Minibinder mutations against a Caldilineaceae phosphatase domain protein

A loop tryptophan is the landmark of this site on the phosphotyrosine protein phosphatase I domain-containing protein from a Caldilineaceae bacterium. Around it lie a helical face that mixes nonpolar and acidic side chains, and loops bearing both positive and negative charges.

Target sequence: MPSILIVCTANQCRSPLGEALLRQLLQADAKGADWQVESAGTWATNGRSAHPDMCIAAEESGLDLYQHQARNVDAISLEQYNLILTMEQSHKEALQIEFPSIRNRVFLLSEMLGVTYDIPDPIGGPLDDYRATVRELKRLLQLSLPRIIELTQST

Starting minibinder, 65 residues: MTRRQRTFFRFIRGEAERQLRKLYKKLKEAAGLEPDEEEMDEFVEAGLEFFEKNPEALKDLFSSF

Modelled complex:
């Protein structure tokens, strides 16, 4: 069964949100409905919940992050995933150096649209920064879905 | 710091710097004080040095704001 991993730093804001959004989009798609979507962090504390403000902002868009449990990339087998999508270029590069066997499966999320930009971490900011993150990831993943499906099937 | 943590810290240093700047500004705002660029730079440098020596504490910077 195809599987996709979403990666940010702490696995408490951007990547749990991206996981929930991508899972929702795939469930509505004929090809990806049964695919697994998970998330992890490059510098995460295992077992931590999603950030409360991220949960609030996601809930305003019908997404439930309250059951999320953070995982560090060291706590999982990265080789199980067909595609790994990162929020920042620095995440991509760090993973490629430390896990050579999966280097060809790692992409910056914006690369799905043929561009390169990072998704900033809302942590430390006001609630509106979390809302802006929901809007941007929703837009980006909707537009990226065809390329995400294509890459997942070819790996 | 392990070899993997050292590599990840190198790539995450810019993000850590940005979060330390946010923290500095929040502390100044809470105290009713104006931010100072030189003081902020010193705060950030001290914070980065602290996290190089205490890498587990860096997880709190990215998760507990």
């Amino acid at each position: 069964m195809p599987s996709i991993l979403i990666v940010c730093t702490a696995n408490q804001c951007r990547s749990p949100l991206g996981e929930a959004l991508l899972r929702q989009l795939l469930q509505a798609d004929a090809k990806g409905a049964d695919w697994q979507v998970e998330s992890a962090g490059t510098w995460a504390t295992n077992g931590r919940s999603a950030h409360p403000d991220m949960c609030i902002a996601a809930e305003e868009s019908g997404l439930d992050l309250y059951q999320h449990q953070a995982r560090n990339v060291d706590a999982i087998s990265l080789e199980q995933y067909n595609l790994i999508l990162t929020m920042e270029q620095s995440h991509k590069e760090a993973l490629q150096i430390e896990f050579p066997s999966i280097r060809n499966r790692v992409f910056l999320l914006s690369e799905m649209l043929g561009v390169t930009y990072d998704i900033p971490d809302p942590i430390g900011g006001p609630l509106d920064d979390y809302r802006a993150t929901v809007r941007e990831l929703k837009r980006l993943l909707q537009l990226s879905l065809p390329r995400i499906i294509e890459l997942t099937q070819s790996t | 710091m392990t070899r993997r943590q050292r590599t990840f810290f190198r790539f995450i240093r810019g993000e850590a710097e940005r979060q330390l700047r946010k923290l500095y500004k929040k502390l100044k705002e809470a105290a009713g004080l104006e931010p100072d660029e030189e003081e902020m730079d010193e705060f950030v440098e001290a914070g980065l040095e602290f996290f190089e020596k205490n890498p587990e504490a860096l997880k709190d910077l990215f998760s507990s704001f």

The structures and binding effects described here all come from a predictive model, not from measurements at the bench. Each round mutates the best design so far, called the reference, and is judged against it.

1. M40E puts a charge in binder helix 2, where the methionine has no lasting contact with the target. The mutation is predicted to be neutral, and the reference stays. E40 makes no lasting contact either, so the position is probably too remote to matter much.

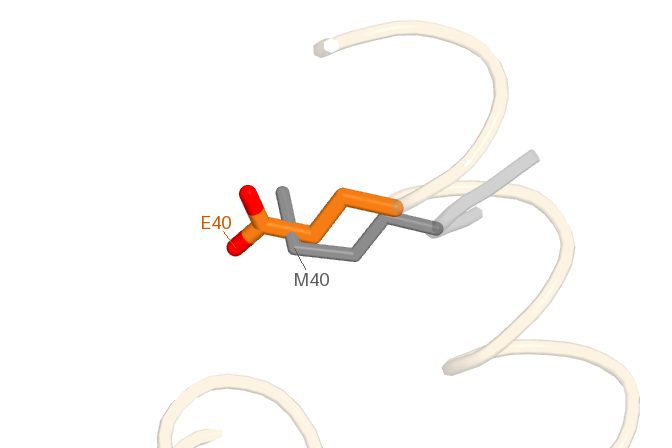
M40E, with no target residue near enough to draw; close-ups show the old side chain in gray, the new one in orange and target residues in blue. These views use one predicted model apiece and draw its polar contacts as dashes; the text goes by what most predictions agree on, which may be fewer bonds.

2. R10F and F11Y change neighbors in binder helix 1. R10 has no regular partner on the target, while F11 lies against target S90, E93, A94 and I97, with a backbone hydrogen bond to S90. By the model, the double mutant is more likely to bind, and it becomes the reference. Y11 keeps those contacts, F10 finds none, and binder E15 now touches target E88 and hydrogen bonds to H91. Tyrosine may suit this partly polar surface, but neither mutation can be credited alone.

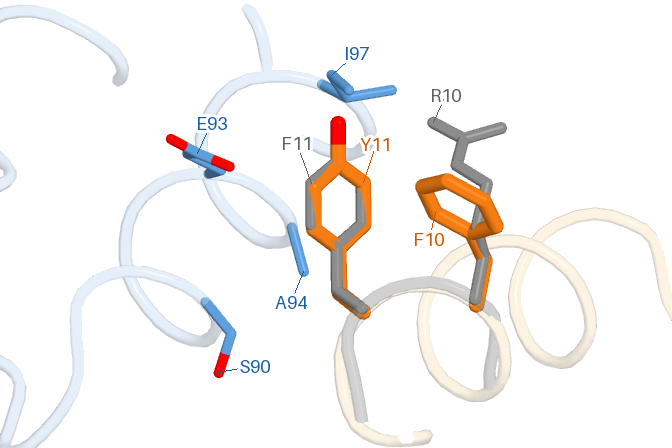
F11Y and R10F, with target S90, E93, A94 and I97.

3. Q19N shortens a helix 1 amide that only grazes target D121 and I123. This is predicted to be beneficial and is carried forward. N19 is just as peripheral, although binder F8 gains contact with target F99. The local contacts do not explain the improvement.

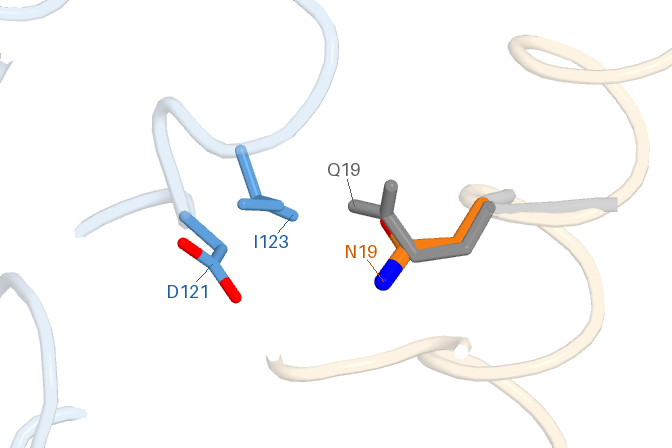
Q19N beside target D121 and I123.

4. N19M replaces that asparagine, at the fringe of target D121 and I123, with a longer nonpolar chain. The model makes this design less likely to bind, so N19 stays. M19 does settle against I123, showing that added contact need not help. With asparagine ahead of both glutamine and methionine, a short polar residue may fit best here.

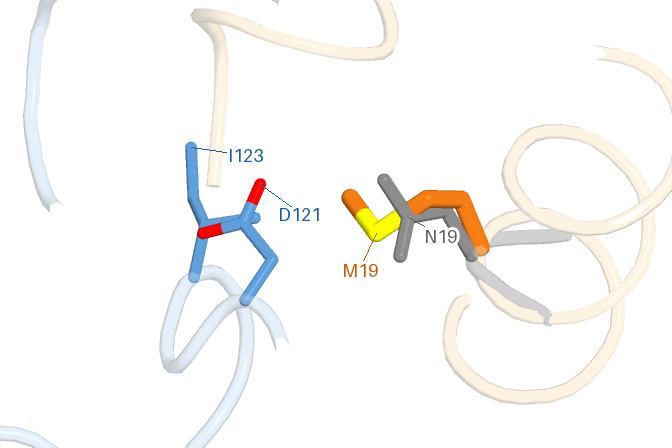
N19M beside target D121 and I123.

5. F65V shrinks the binder's last residue, whose ring rests on target loop residues I123 and G124. The predicted effect is neutral, and F65 is retained. Valine reaches the same partners, suggesting that a smaller hydrophobic group is enough.

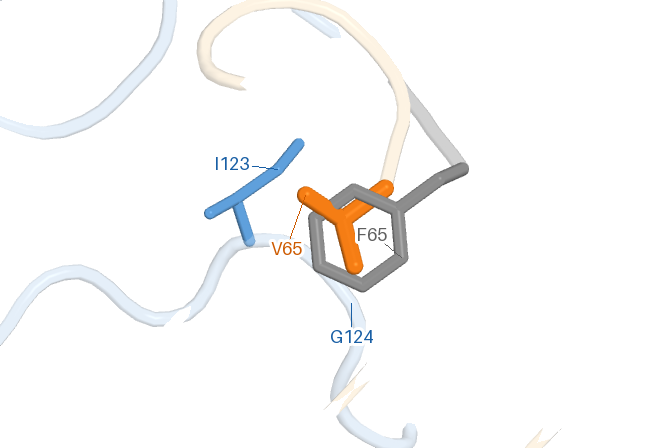
F65V with target I123 and G124.

6. F8W and L58F enlarge two hydrophobic residues. F8, in helix 1, sits among target T42, W43, V73, A94, L95, E98 and F99, and L58, in helix 3, leans on W43. Together they are predicted to be strongly deleterious and are dropped. W8 loses V73, while F58 still meets W43. Binder K59 gains a hydrogen bond to the target A44 backbone, but binder R3 loses its salt bridge to target E98 and binder F9 leaves W43. Crowding is plausible, though either mutation could be responsible.

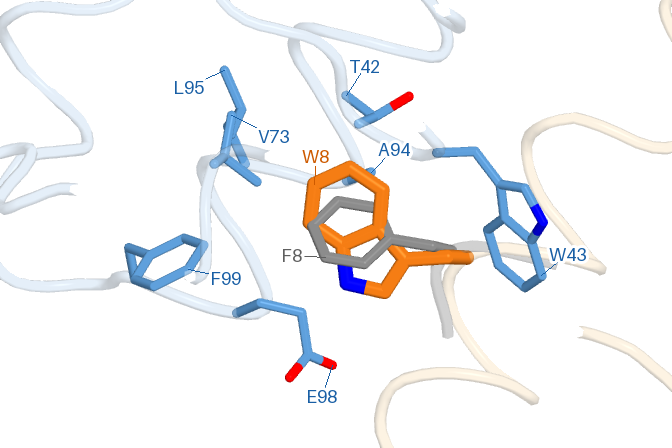
F8W among target T42, W43, V73, A94, L95, E98 and F99.

7. R3S removes the arginine near the start of helix 1 that forms a salt bridge with target E98. Binding is about as likely as before, by the model, and R3 remains. Serine hardly reaches E98, so this bridge seems dispensable, perhaps because binder R4 and T7 also engage that glutamate.

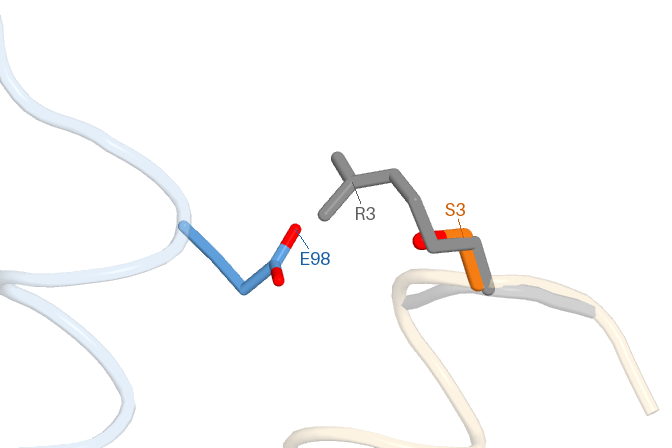
R3S near target E98.

8. P55L replaces a helix 3 proline that sits against target W43 and makes a backbone hydrogen bond to it. The mutant is far less likely to bind, by the model, and is discarded. The binder can no longer be placed on the target with confidence, leaving no new contacts to interpret. Proline's compact ring or restricted backbone may shape helix 3 for the tryptophan.

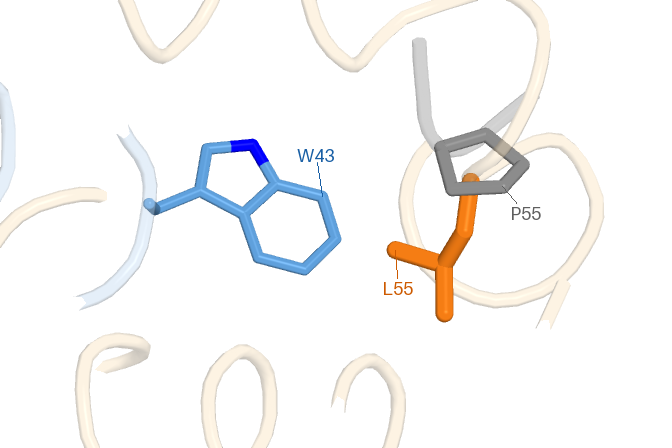
P55L with target W43.

9. F9D puts an acid in helix 1 where a phenylalanine touches target W43. The prediction is strongly deleterious, so the reference keeps F9. D9 still contacts W43, but binder F8 loses target L95 and F99, and the bridge from binder R3 to target E98 breaks. A carboxylate is costly to shield from water and probably unsettles this nonpolar cluster.

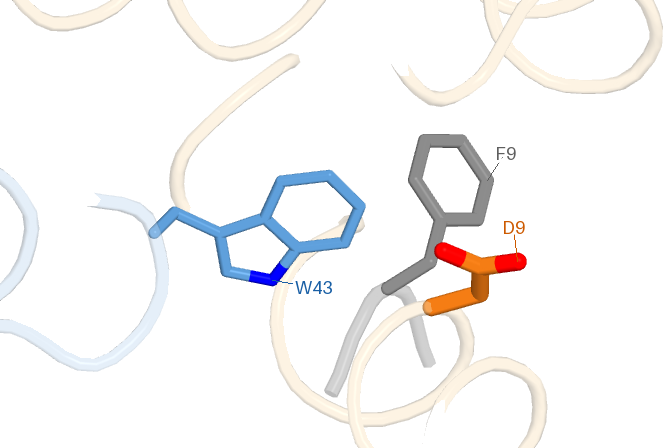
F9D with target W43.

10. E15K reverses a charge in helix 1. E15 hydrogen bonds to target T9 and forms a salt bridge with R14, despite lying near the target's acidic E88 and D121. Binding becomes much less likely in the model, and E15 stays. K15 touches T9 and pairs with D121 but brings positive charge close to R14. Binder Y11, R18 and K22 lose their polar links to target S90, E88 and D121, respectively, although binder K59 gains one to target A44. Complementing R14 appears to matter more than complementing the nearby acids.

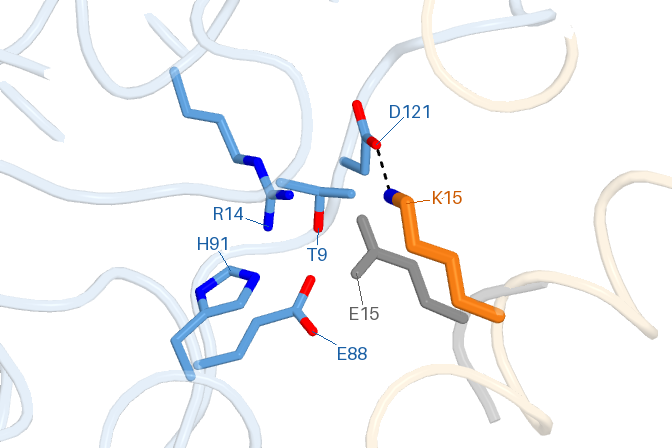
E15K among target T9, R14, E88, H91 and D121.

11. S63N enlarges a helix 3 serine that hydrogen bonds to target Q12 and R48. It is predicted to be deleterious and is not kept. N63 touches both residues but bonds only to Q12. The small hydroxyl probably has the better geometry for bridging them.

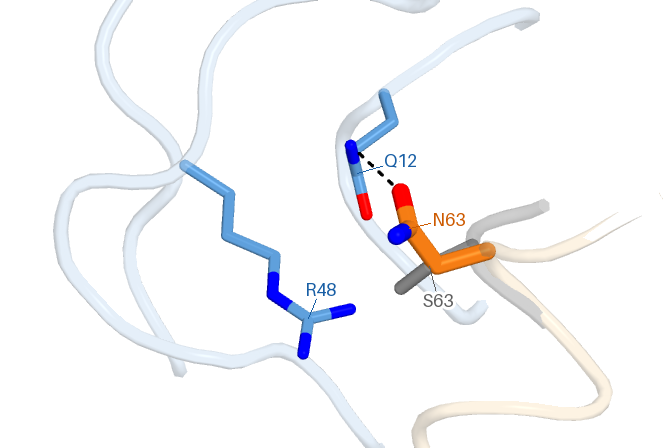
S63N with target Q12 and R48.

12. I12A trims a branched helix 1 side chain that lies against target W43. This design is more likely to bind, by the model, and takes over as the reference. A12 still touches W43, and binder F8 gains a backbone hydrogen bond to it. Meanwhile binder Q5 and F9 lose contact with W43, and P55 loses its hydrogen bond. Less bulk may let the tryptophan settle more favorably against helix 1.

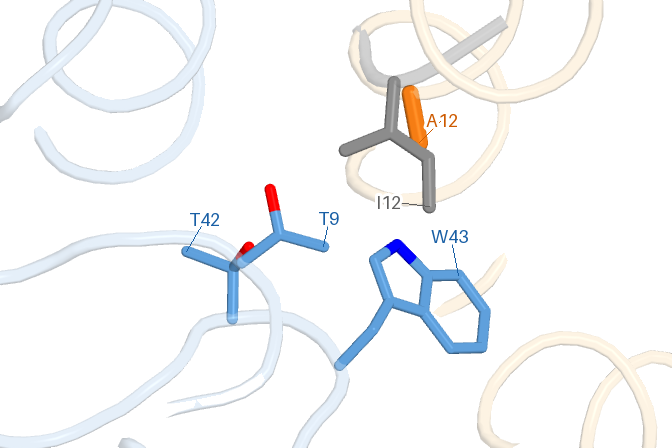
I12A with target T9, T42 and W43.

13. R3K and K26E alter opposite ends of helix 1, where R3 pairs with target E98 and K26 touches target G124. The combination is predicted to be deleterious, leaving the reference unchanged. Both new residues only brush those partners. Since R3S gave up the same bridge without a predicted cost, K26E is the likelier cause, but it is not tested alone.

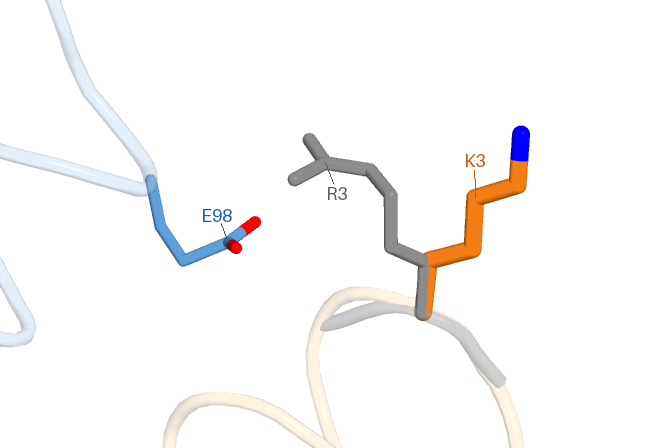
R3K near target E98.

14. F65R swaps the terminal ring lying on target I123 and G124 for a charged chain. By the model, the result is far less likely to bind, and F65 stays. R65 leaves that patch and merely skims target H51. The interface also shifts: binder A12 loses target W43 and F8 loses its hydrogen bond to it, while binder Q5 and F9 return to W43 and T7 meets target A94. Given that valine is tolerated, the loss of hydrophobic character is the likely problem.

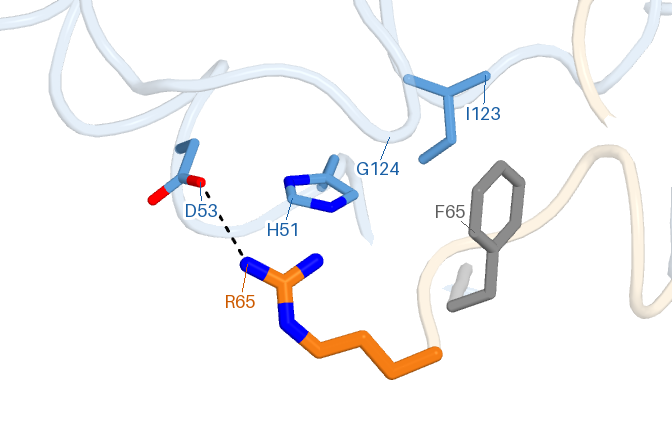
F65R with target H51, D53, I123 and G124.

15. P55M puts a flexible, unbranched chain in place of the proline resting on target W43. This is predicted to be strongly deleterious and is set aside. As with leucine, no reliable bound arrangement emerges, which suggests that hydrophobicity alone cannot stand in for proline.

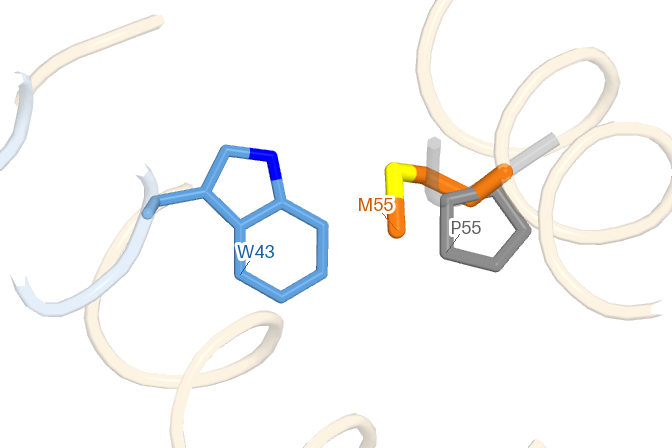
P55M with target W43.

16. Y11M and P55E replace the ring covering target S90, E93, A94 and I97 and the proline beside target W43. The model finds the pair much less likely to bind, so the reference holds. M11 keeps only E93 and A94, and E55 scarcely meets W43. Binder F8 loses target F99 and its hydrogen bond to W43, which now touches binder Q5 and F9 instead of A12. The other proline replacements make P55E a suspect, but Y11M may contribute too.

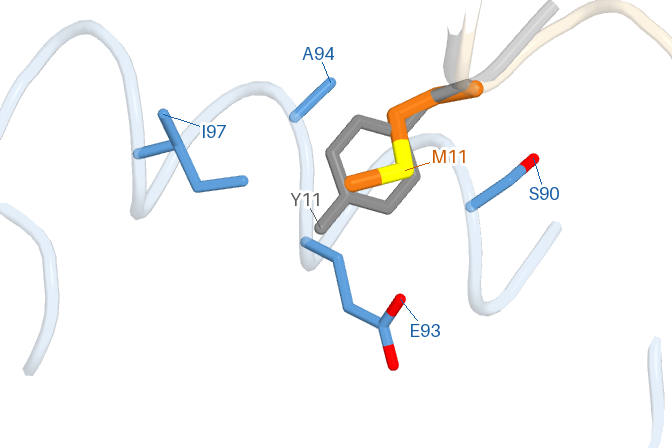
Y11M with target S90, E93, A94 and I97.

The best design is the reference from round 12, carrying R10F, F11Y, I12A and Q19N. By the model it is far more likely to bind than the start, and its interface is predicted with confidence.

Final sequence: MTRRQRTFFFYARGEAERNLRKLYKKLKEAAGLEPDEEEMDEFVEAGLEFFEKNPEALKDLFSSF

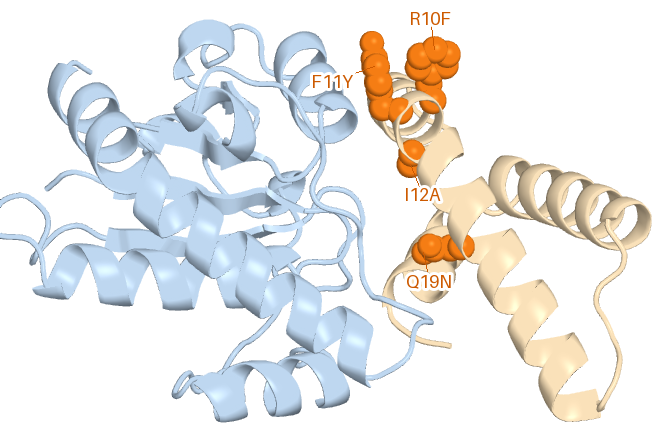
The final complex, with the target pale blue, the binder pale orange and side chains that differ from the start as orange spheres.

The predictions favor a binder that surrounds target W43 with closely fitted nonpolar residues: F8 and A12 from helix 1, and P55, L58 and F62 from helix 3. Position 12 does better small, and position 55 appears to need proline. Along the target's helical face, F8 reaches toward V73, L95 and F99, while an aromatic residue at 11 spans the patch from S90 to I97.

Around that core, the model prefers an acid at binder position 15 for target R14, serine at 63 for target Q12 and R48, a short amide at 19, and a hydrophobic residue at 65 for target I123 and G124. Binder positions 3 and 40 look more forgiving. The predictions argue against enlarging 8 and 58 together, putting an acid at 9 or possibly 26, and placing positive charge at 15 or 65.